# Minibinder interface with the flagellar assembly factor FliW

Target, FliW from Bacillota: MNIKTRDFGYIAVNEEDEITFTCGMYGFEEYKKYVILKDSPEDDVMYLQSLENSDLSFVLIDPYAVATGFDPSVNEEDLNDLETAGESELKFLVIAIIKEEIKDSVVNLKSPIALNPKTRKAKQVILQNSYPLRYSILQEGDSIC

Starting binder: GPSWRLNLRQFQNFLGVAEDEEEIEELLADLEEAVREYPDADEEEAEELAEAMEERLREIRRR

Here is the predicted structure of the unmutated complex.
């Protein structure tokens, strides 16, 4: 199936690529069906594109690529919603505000998207950890290099 | 890099998760910088979002 998107033109979507949110993204709760897009395999940035609103997408980053020691703790209600026994079965992606200067960009480590790859169900969760809402991507002297 | 339209949604989601005055004040500062950084920034959309952030600040400060 080809769908038109505001930001990516026409994209081809297969059933196996669809992601269903158990609860919609904060501020966008009515939208449940998404696909993840990547312009090339080498890009560190991904996009969460709504299948229900052609104008709605989010910028995603791999939290393990930008935060040393990222170790998410998900509450039991969210684990049950995602039909999993633990965090090790989940993939995590974080919403980012990307600025022209990488050092000024931030990711939301407080509430990542958790995806169960077996069921293709996802939820934006608030982690039990004390991670900040605004975590800097910049090359922190103690983290990335 | 991402356009203004993509970042607008990111800001809206961040605001939906924000809980305290410091978090919202930092988001407002980020928004002001983004408006200057992106030549395609929509002034009306930016003003509406800034007002939403300021209303959240007023609500928190009344507690």

All structures and outcomes below were computed rather than measured, and real binding may differ.

## Helix 1 and its adjoining contacts

Step 1 applied F14L+E19Q to the starting binder, the first template. Binder F14 had packed against target I95, I97, V107, N108 and L133, and E19 had formed a salt bridge with target K110. The predicted effect on binding was essentially null, and the template was kept. L14 retained all of those partners but V107, and Q19 hydrogen-bonded to K110, suggesting that neither the ring nor the charge was essential.

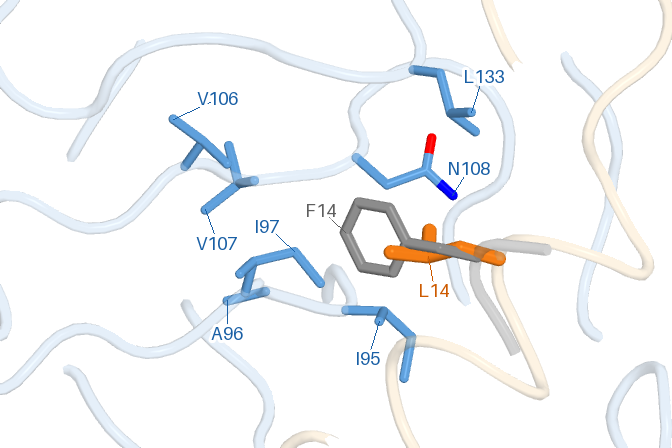
F14L beside target I95, I97, V107, N108 and L133, with the old side chain gray, the new one orange and target residues blue. The close-ups each come from a single predicted structure, whose polar contacts are dashed; the discussion ignores those that don't recur across predictions.

Step 2 made N7Q+F14I, replacing the same phenylalanine and an asparagine that hydrogen-bonded to the backbone of target I98. With these edits in place, the binder was predicted to bind better, and it became the template. Q7 kept the backbone bond, I14 touched only target I95, I97 and L133, and binder L6 gained target Y47. A compact, branched side chain may have suited this hydrophobic patch, although the credit could not be assigned to either edit.

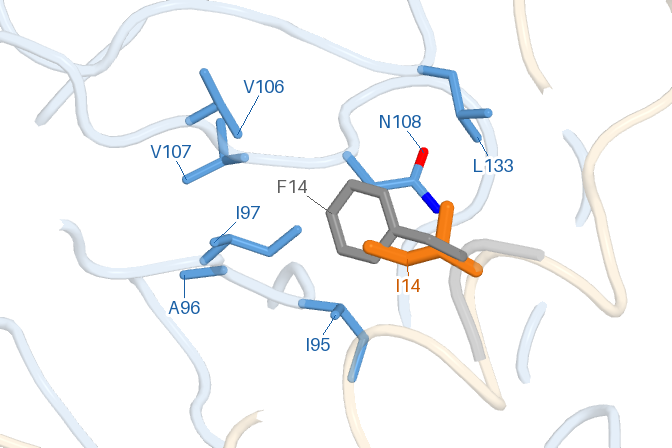
F14I with target I95, I97, V107, N108 and L133.

Step 3 tested R9F+F11V. Binder R9 had lain against target F28, L56 and F58, and F11 against I97. Against the template, the variant lost heavily on predicted affinity. The binder docked differently, with F9 near target Y26, K110, S111, I126 and L133 and V11 without a lasting partner. One or both original residues probably helped to fix its orientation.

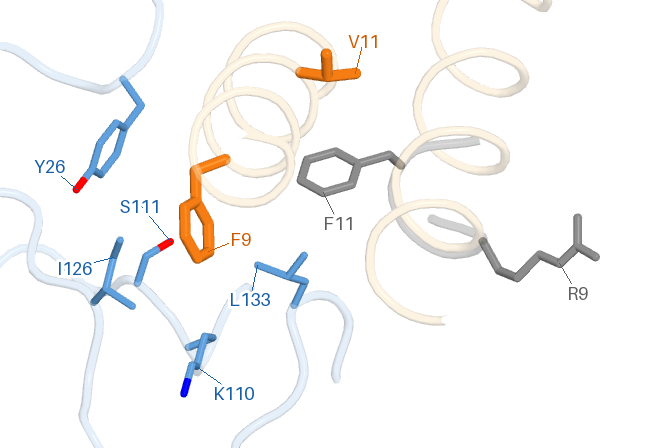
R9F+F11V, with the old binder overlaid on the new pose, near target Y26, K110, S111, I126 and L133.

Step 4 introduced Q10V+Y38A. Binder Q10 had touched target F58, V59 and I95 and hydrogen-bonded to the backbone of V59 and A96, while Y38 had bonded to the backbone of I98. The computed effect on binding was about neutral, so the template stood. V10 packed against target I95 and I97, A38 left the interface, and binder V17 gained target I126 and L133. The new hydrophobic packing may have offset the lost hydrogen bonds.

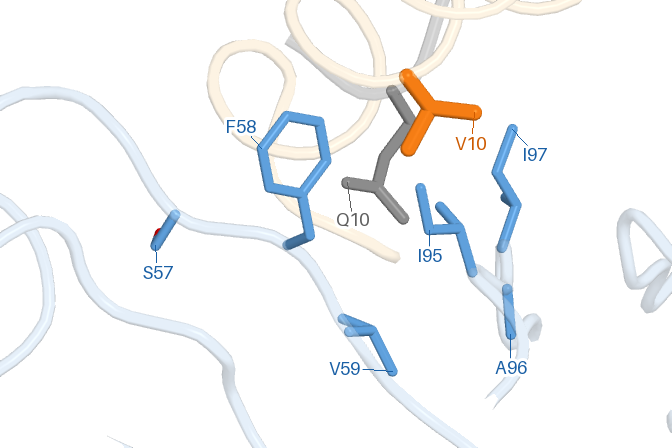
Q10V among target S57, F58, V59, I95, A96 and I97.

## The N-terminal loop and the face of helix 1

Step 5 made R5W+Q7F. Binder R5 had sat near the like-charged target R6, and Q7 had bonded to the backbone of target I98. With both aromatics in place, the binder was expected to bind far worse, and the edits were dropped. No reliable bound arrangement emerged. Phenylalanine could not have supplied the side-chain hydrogen bond of Q7, but the actual cause remained unclear.

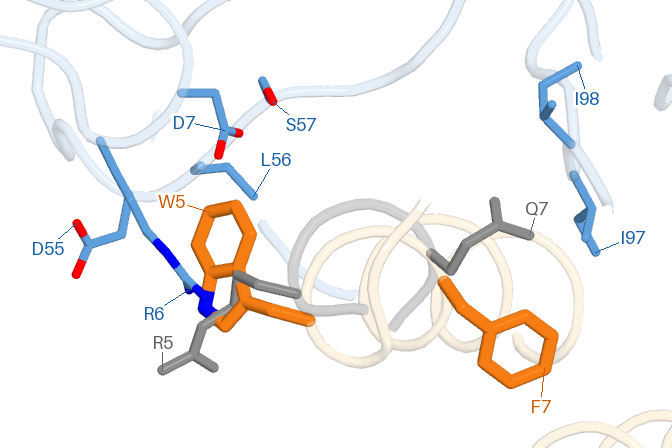
R5W+Q7F with target R6, D7, D55, L56, S57, I97 and I98.

Step 6 combined S3Y+Q12V. Binder S3 had only grazed target D7, and Q12 had rested on target F28. Against the template, this variant lost on predicted affinity. Y3 found no stable partner and V12 still touched F28, so the contacts explained little. Valine's modest helix propensity may have contributed.

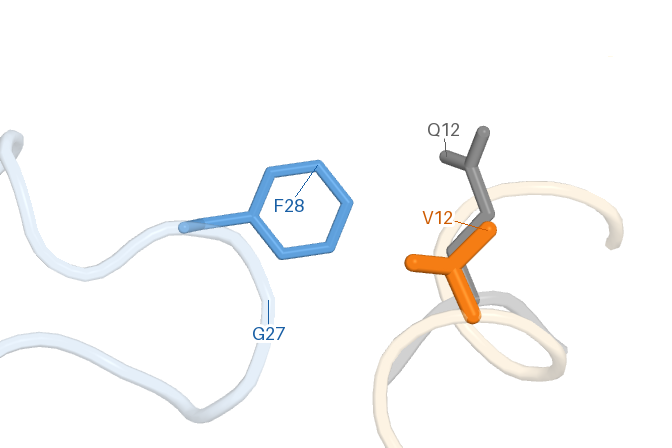
Q12V beside target G27 and F28.

Step 7 tested R5K+F11Q, changing the binder arginine near target R6 and the ring that covered target I97. The predicted effect on binding was strongly unfavorable. K5 lay against R6, still with a like charge, and Q11 scarcely reached I97. Binder L6 also lost target Y47, and I14 lost I95. As in step 3, the loss coincided with removal of F11, consistent with a need for a large hydrophobic group there.

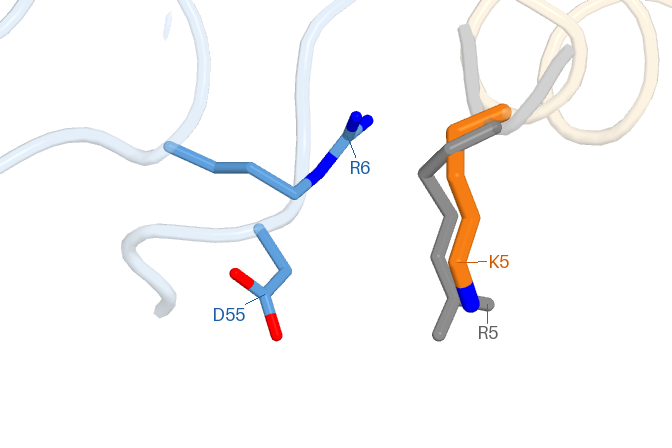
R5K near target R6 and D55.

Step 8 made S3N+Q10N, at the binder serine that brushed target D7 and the glutamine bonded to the backbone of target V59 and A96. With this pair in place, the binder was predicted to bind better, and it replaced the template. N3 hydrogen-bonded to D7, and N10 kept both backbone bonds while giving up target F58. Binder Q7 gained target I97, and V17 gained L133. The added bond, a closer fit of the shorter amide, or both may have been responsible.

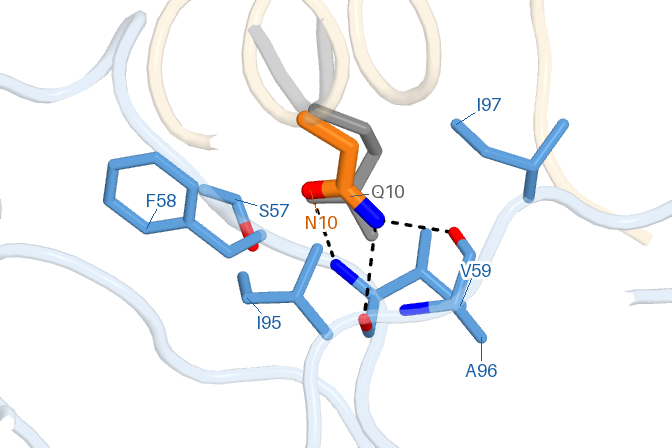
Q10N among target S57, F58, V59, I95, A96 and I97.

Step 9 applied N3S+I14F, restoring two starting residues. Binder N3 had bonded to target D7, and I14 had packed against target I95, I97 and L133. Against the template, the variant lost by a wide margin on predicted affinity. S3 made only marginal contact with D7. F14 reached further, to target A96, V107 and N108, but binder N13 lost target F58 and I95. The ring may have displaced its neighbor, though the lost D7 bond could also have mattered.

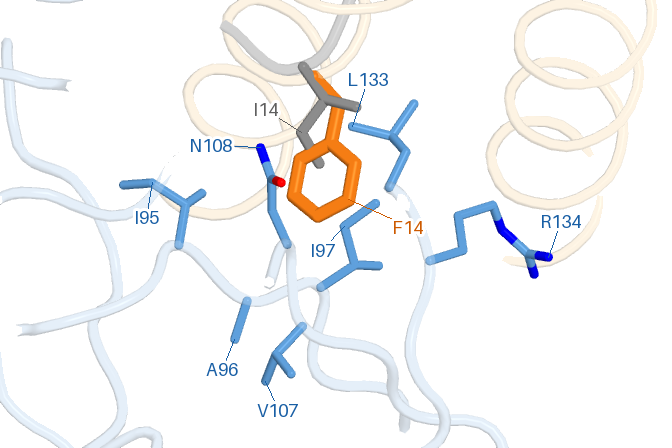
I14F with target I95, A96, I97, V107, N108, L133 and R134.

Step 10 introduced L6Y+Y38F. Binder L6 had packed against target D7, Y47, S57 and V59, and Y38 had bonded to the backbone of target I98. The computed effect on binding was unfavorable. Y6 added a hydrogen bond to D7 and contact with target F58, whereas F38, lacking the hydroxyl, hardly met I98. Because Y38A had been tolerated alongside Q10V, crowding at position 6 was a plausible but unproven cause.

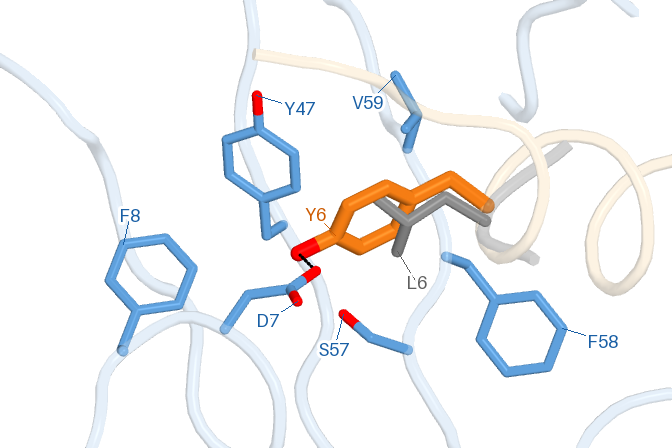
L6Y beside target D7, F8, Y47, S57, F58 and V59.

Step 11 tested P2W+R5W. Binder P2 had rested on target I98, and R5 on target R6. With the two tryptophans in place, the binder was expected to bind worse. W2 extended to target V45 and I102, and W5 stayed against R6 without a repelling charge, so the contacts did not account for the decline. A pose survived with W5 here, hinting that Q7F had been the more disruptive edit in step 5.

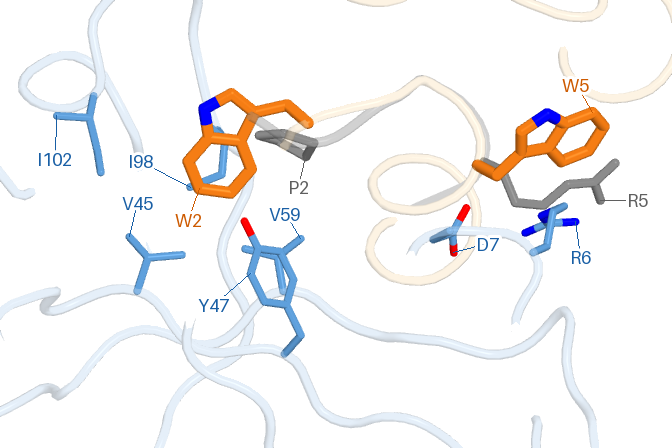
P2W+R5W with target R6, D7, V45, Y47, V59, I98 and I102.

Step 12 made N10F+I14W. Binder N10 had bonded to the backbone of target V59 and A96, and I14 had occupied the target's I95, I97 and L133 patch. Against the template, the variant lost on predicted affinity. F10 packed against target I95, A96, I97, V106 and N108 without those bonds, while W14 lay against L133 and R134. Binder P2 and Q7 both lost target I98, suggesting that the rings were too bulky for the original seating of helix 1.

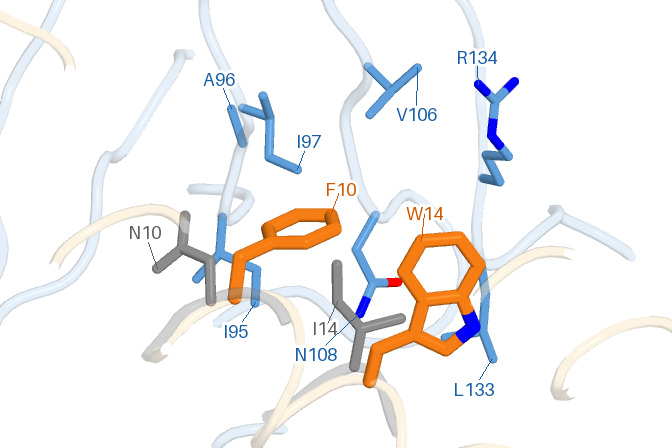
N10F+I14W with target I95, A96, I97, V106, N108, L133 and R134.

## Helix 2 and neighboring helix 1 positions

Step 13 combined N13W+E23L. Binder N13 had hydrogen-bonded to target Q124 and the Y26 backbone while touching F58 and I95. Binder E23 had paired with target K110 and packed against L133. The predicted effect on binding was severely unfavorable. The complex could not be placed with confidence, perhaps because both edits replaced well-matched polar groups with hydrophobic ones.

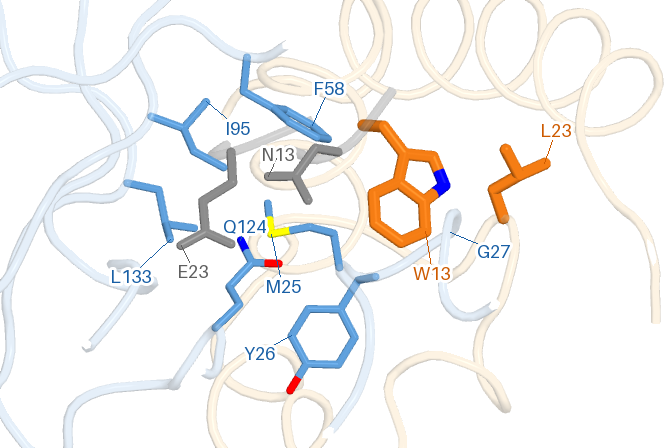
N13W+E23L with target M25, Y26, G27, F58, I95, Q124 and L133.

Step 14 applied G16Y+R62A. Binder G16 had just skimmed target Y26, and R62, in helix 3, had made no persistent target contact. With these edits in place, the binder was predicted to bind about the same, and the template was retained. Y16 packed against target Y26 and G27, and A62 stayed clear of the target. Position 16 apparently had room for a ring but gained little from it.

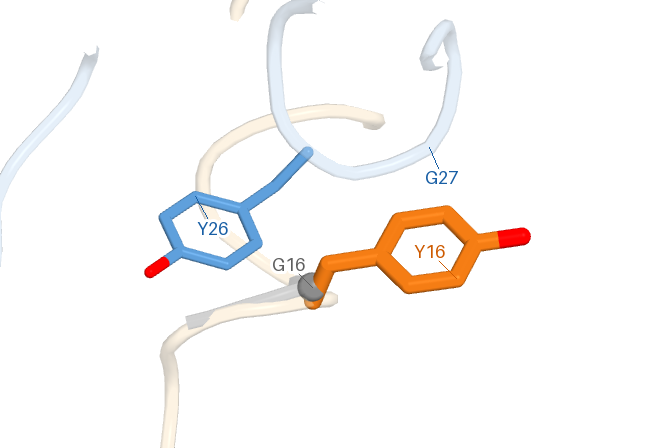
G16Y beside target Y26 and G27.

Step 15 tested L6F+E23G, replacing the binder leucine against target D7, Y47, S57 and V59 and the glutamate paired with target K110. Against the template, the variant lost heavily on predicted affinity. F6 added target F8, but G23 contacted nothing consistently. The bond from binder N3 to target D7 and the bridge from E19 to K110 also disappeared. The ring may have disturbed the N-terminal end, and glycine may have loosened helix 2.

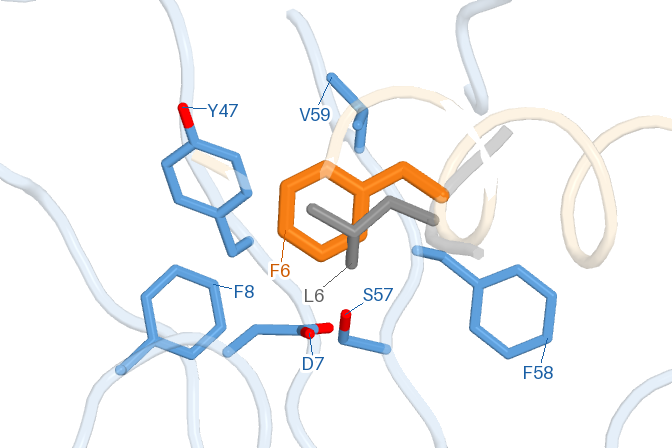
L6F beside target D7, F8, Y47, S57, F58 and V59.

Step 16 made Q12V+E23W. Binder Q12 had touched target F28, and E23 had engaged target K110 and L133. The computed effect on binding was strongly unfavorable. No dependable pose was obtained. Q12V had accompanied a milder loss in step 6, on an earlier template, so E23W was the likelier source of the disruption.

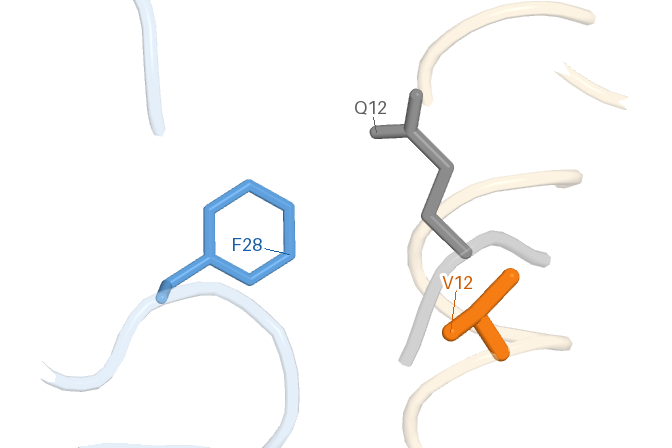
Q12V next to target F28.

Step 17 introduced E23F+E33P, at binder glutamates that had formed salt bridges with target K110 and K99, respectively. With this pair in place, the binder was expected to bind far worse. F23 packed against target L133 and R134, P33 had no regular partner, and binder E19 lost K110. Both I14 and V17 of the binder also lost L133. Besides removing charge pairs, the edits placed a proline within helix 2, which probably distorted it.

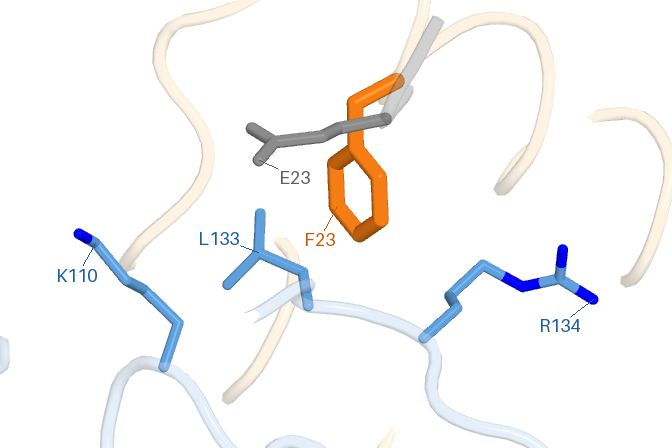
E23F with target K110, L133 and R134.

Step 18 tested I14E+E37K. Binder I14 had packed against target I95, I97 and L133, and E37 had sat near the like-charged target E100. Against the template, the variant lost substantially on predicted affinity. The pose shifted: E14 left I95 and formed a salt bridge with target R134, K37 found no partner, and contacts at the binder's N-terminal end were lost. Placing a charge on the hydrophobic patch probably outweighed any relief of repulsion.

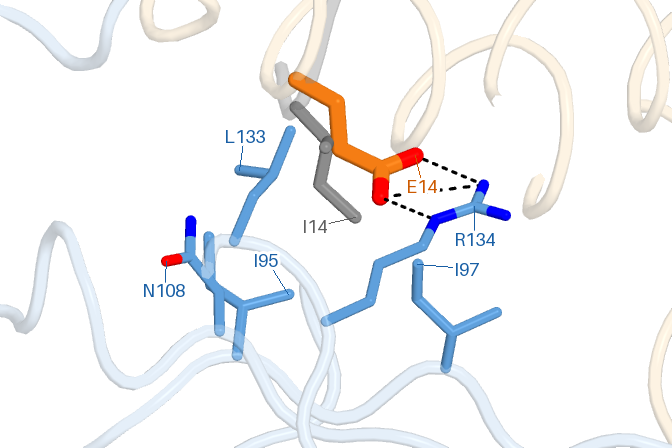
I14E with target I95, I97, N108, L133 and R134.

Step 19 made E23F+D30W. Binder E23 had paired with target K110, and D30 with target K99 and R134. The predicted effect on binding was markedly unfavorable. F23 touched L133, and W30 spread over target I97, V106, L133 and R134. Binder E33 picked up R134, but E19 again lost K110. Hydrophobic bulk seemed a poor substitute for acids facing these basic residues.

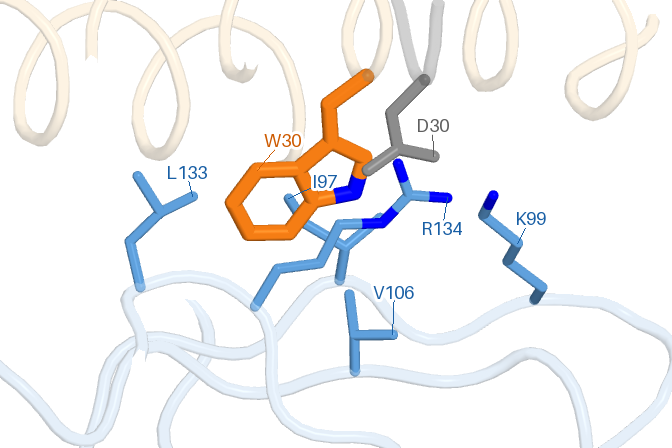
D30W with target I97, K99, V106, L133 and R134.

## The interface as a whole

The best design was the template from step 8, carrying S3N+N7Q+Q10N+F14I. It was predicted to bind far better than the starting binder, with a confidently modelled interface.

Final binder: GPNWRLQLRNFQNILGVAEDEEEIEELLADLEEAVREYPDADEEEAEELAEAMEERLREIRRR

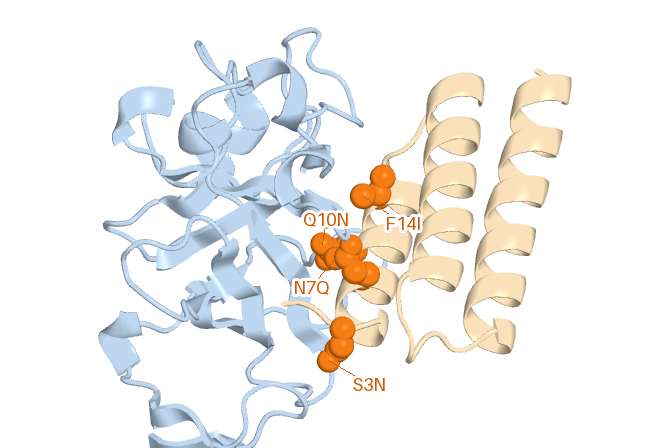
The final complex, with the target pale blue, the binder pale orange and side chains that differ from the start as orange spheres.

The predictions favored a closely fitted helix 1, though edits always came in pairs and each position's role was therefore inferred. Its hydrophobic contacts came from binder L6 at target Y47 and V59, F11 on target I97, and a compact I14 among target I95, I97 and L133, with R9 lying against target F28, L56 and F58. Amides suited the polar sites: binder N3 at target D7, Q7 at the A96 and I98 backbone, N10 at the V59 and A96 backbone, and N13 at Q124 and the Y26 backbone.

On helix 2, the predictions favored acids, with binder E23 facing target K110, D30 facing K99 and R134, and E33 facing K99. Every variant that replaced E23 was computed to bind far worse. The predictions also argued against aromatic rings at binder positions 6, 7, 10, 13 and 14, a charge at 14, loss of the F11 ring, and glycine or proline in helix 2. Positions 16 and 62 appeared tolerant, and a larger side chain that reached more of the target was no guide to better predicted binding.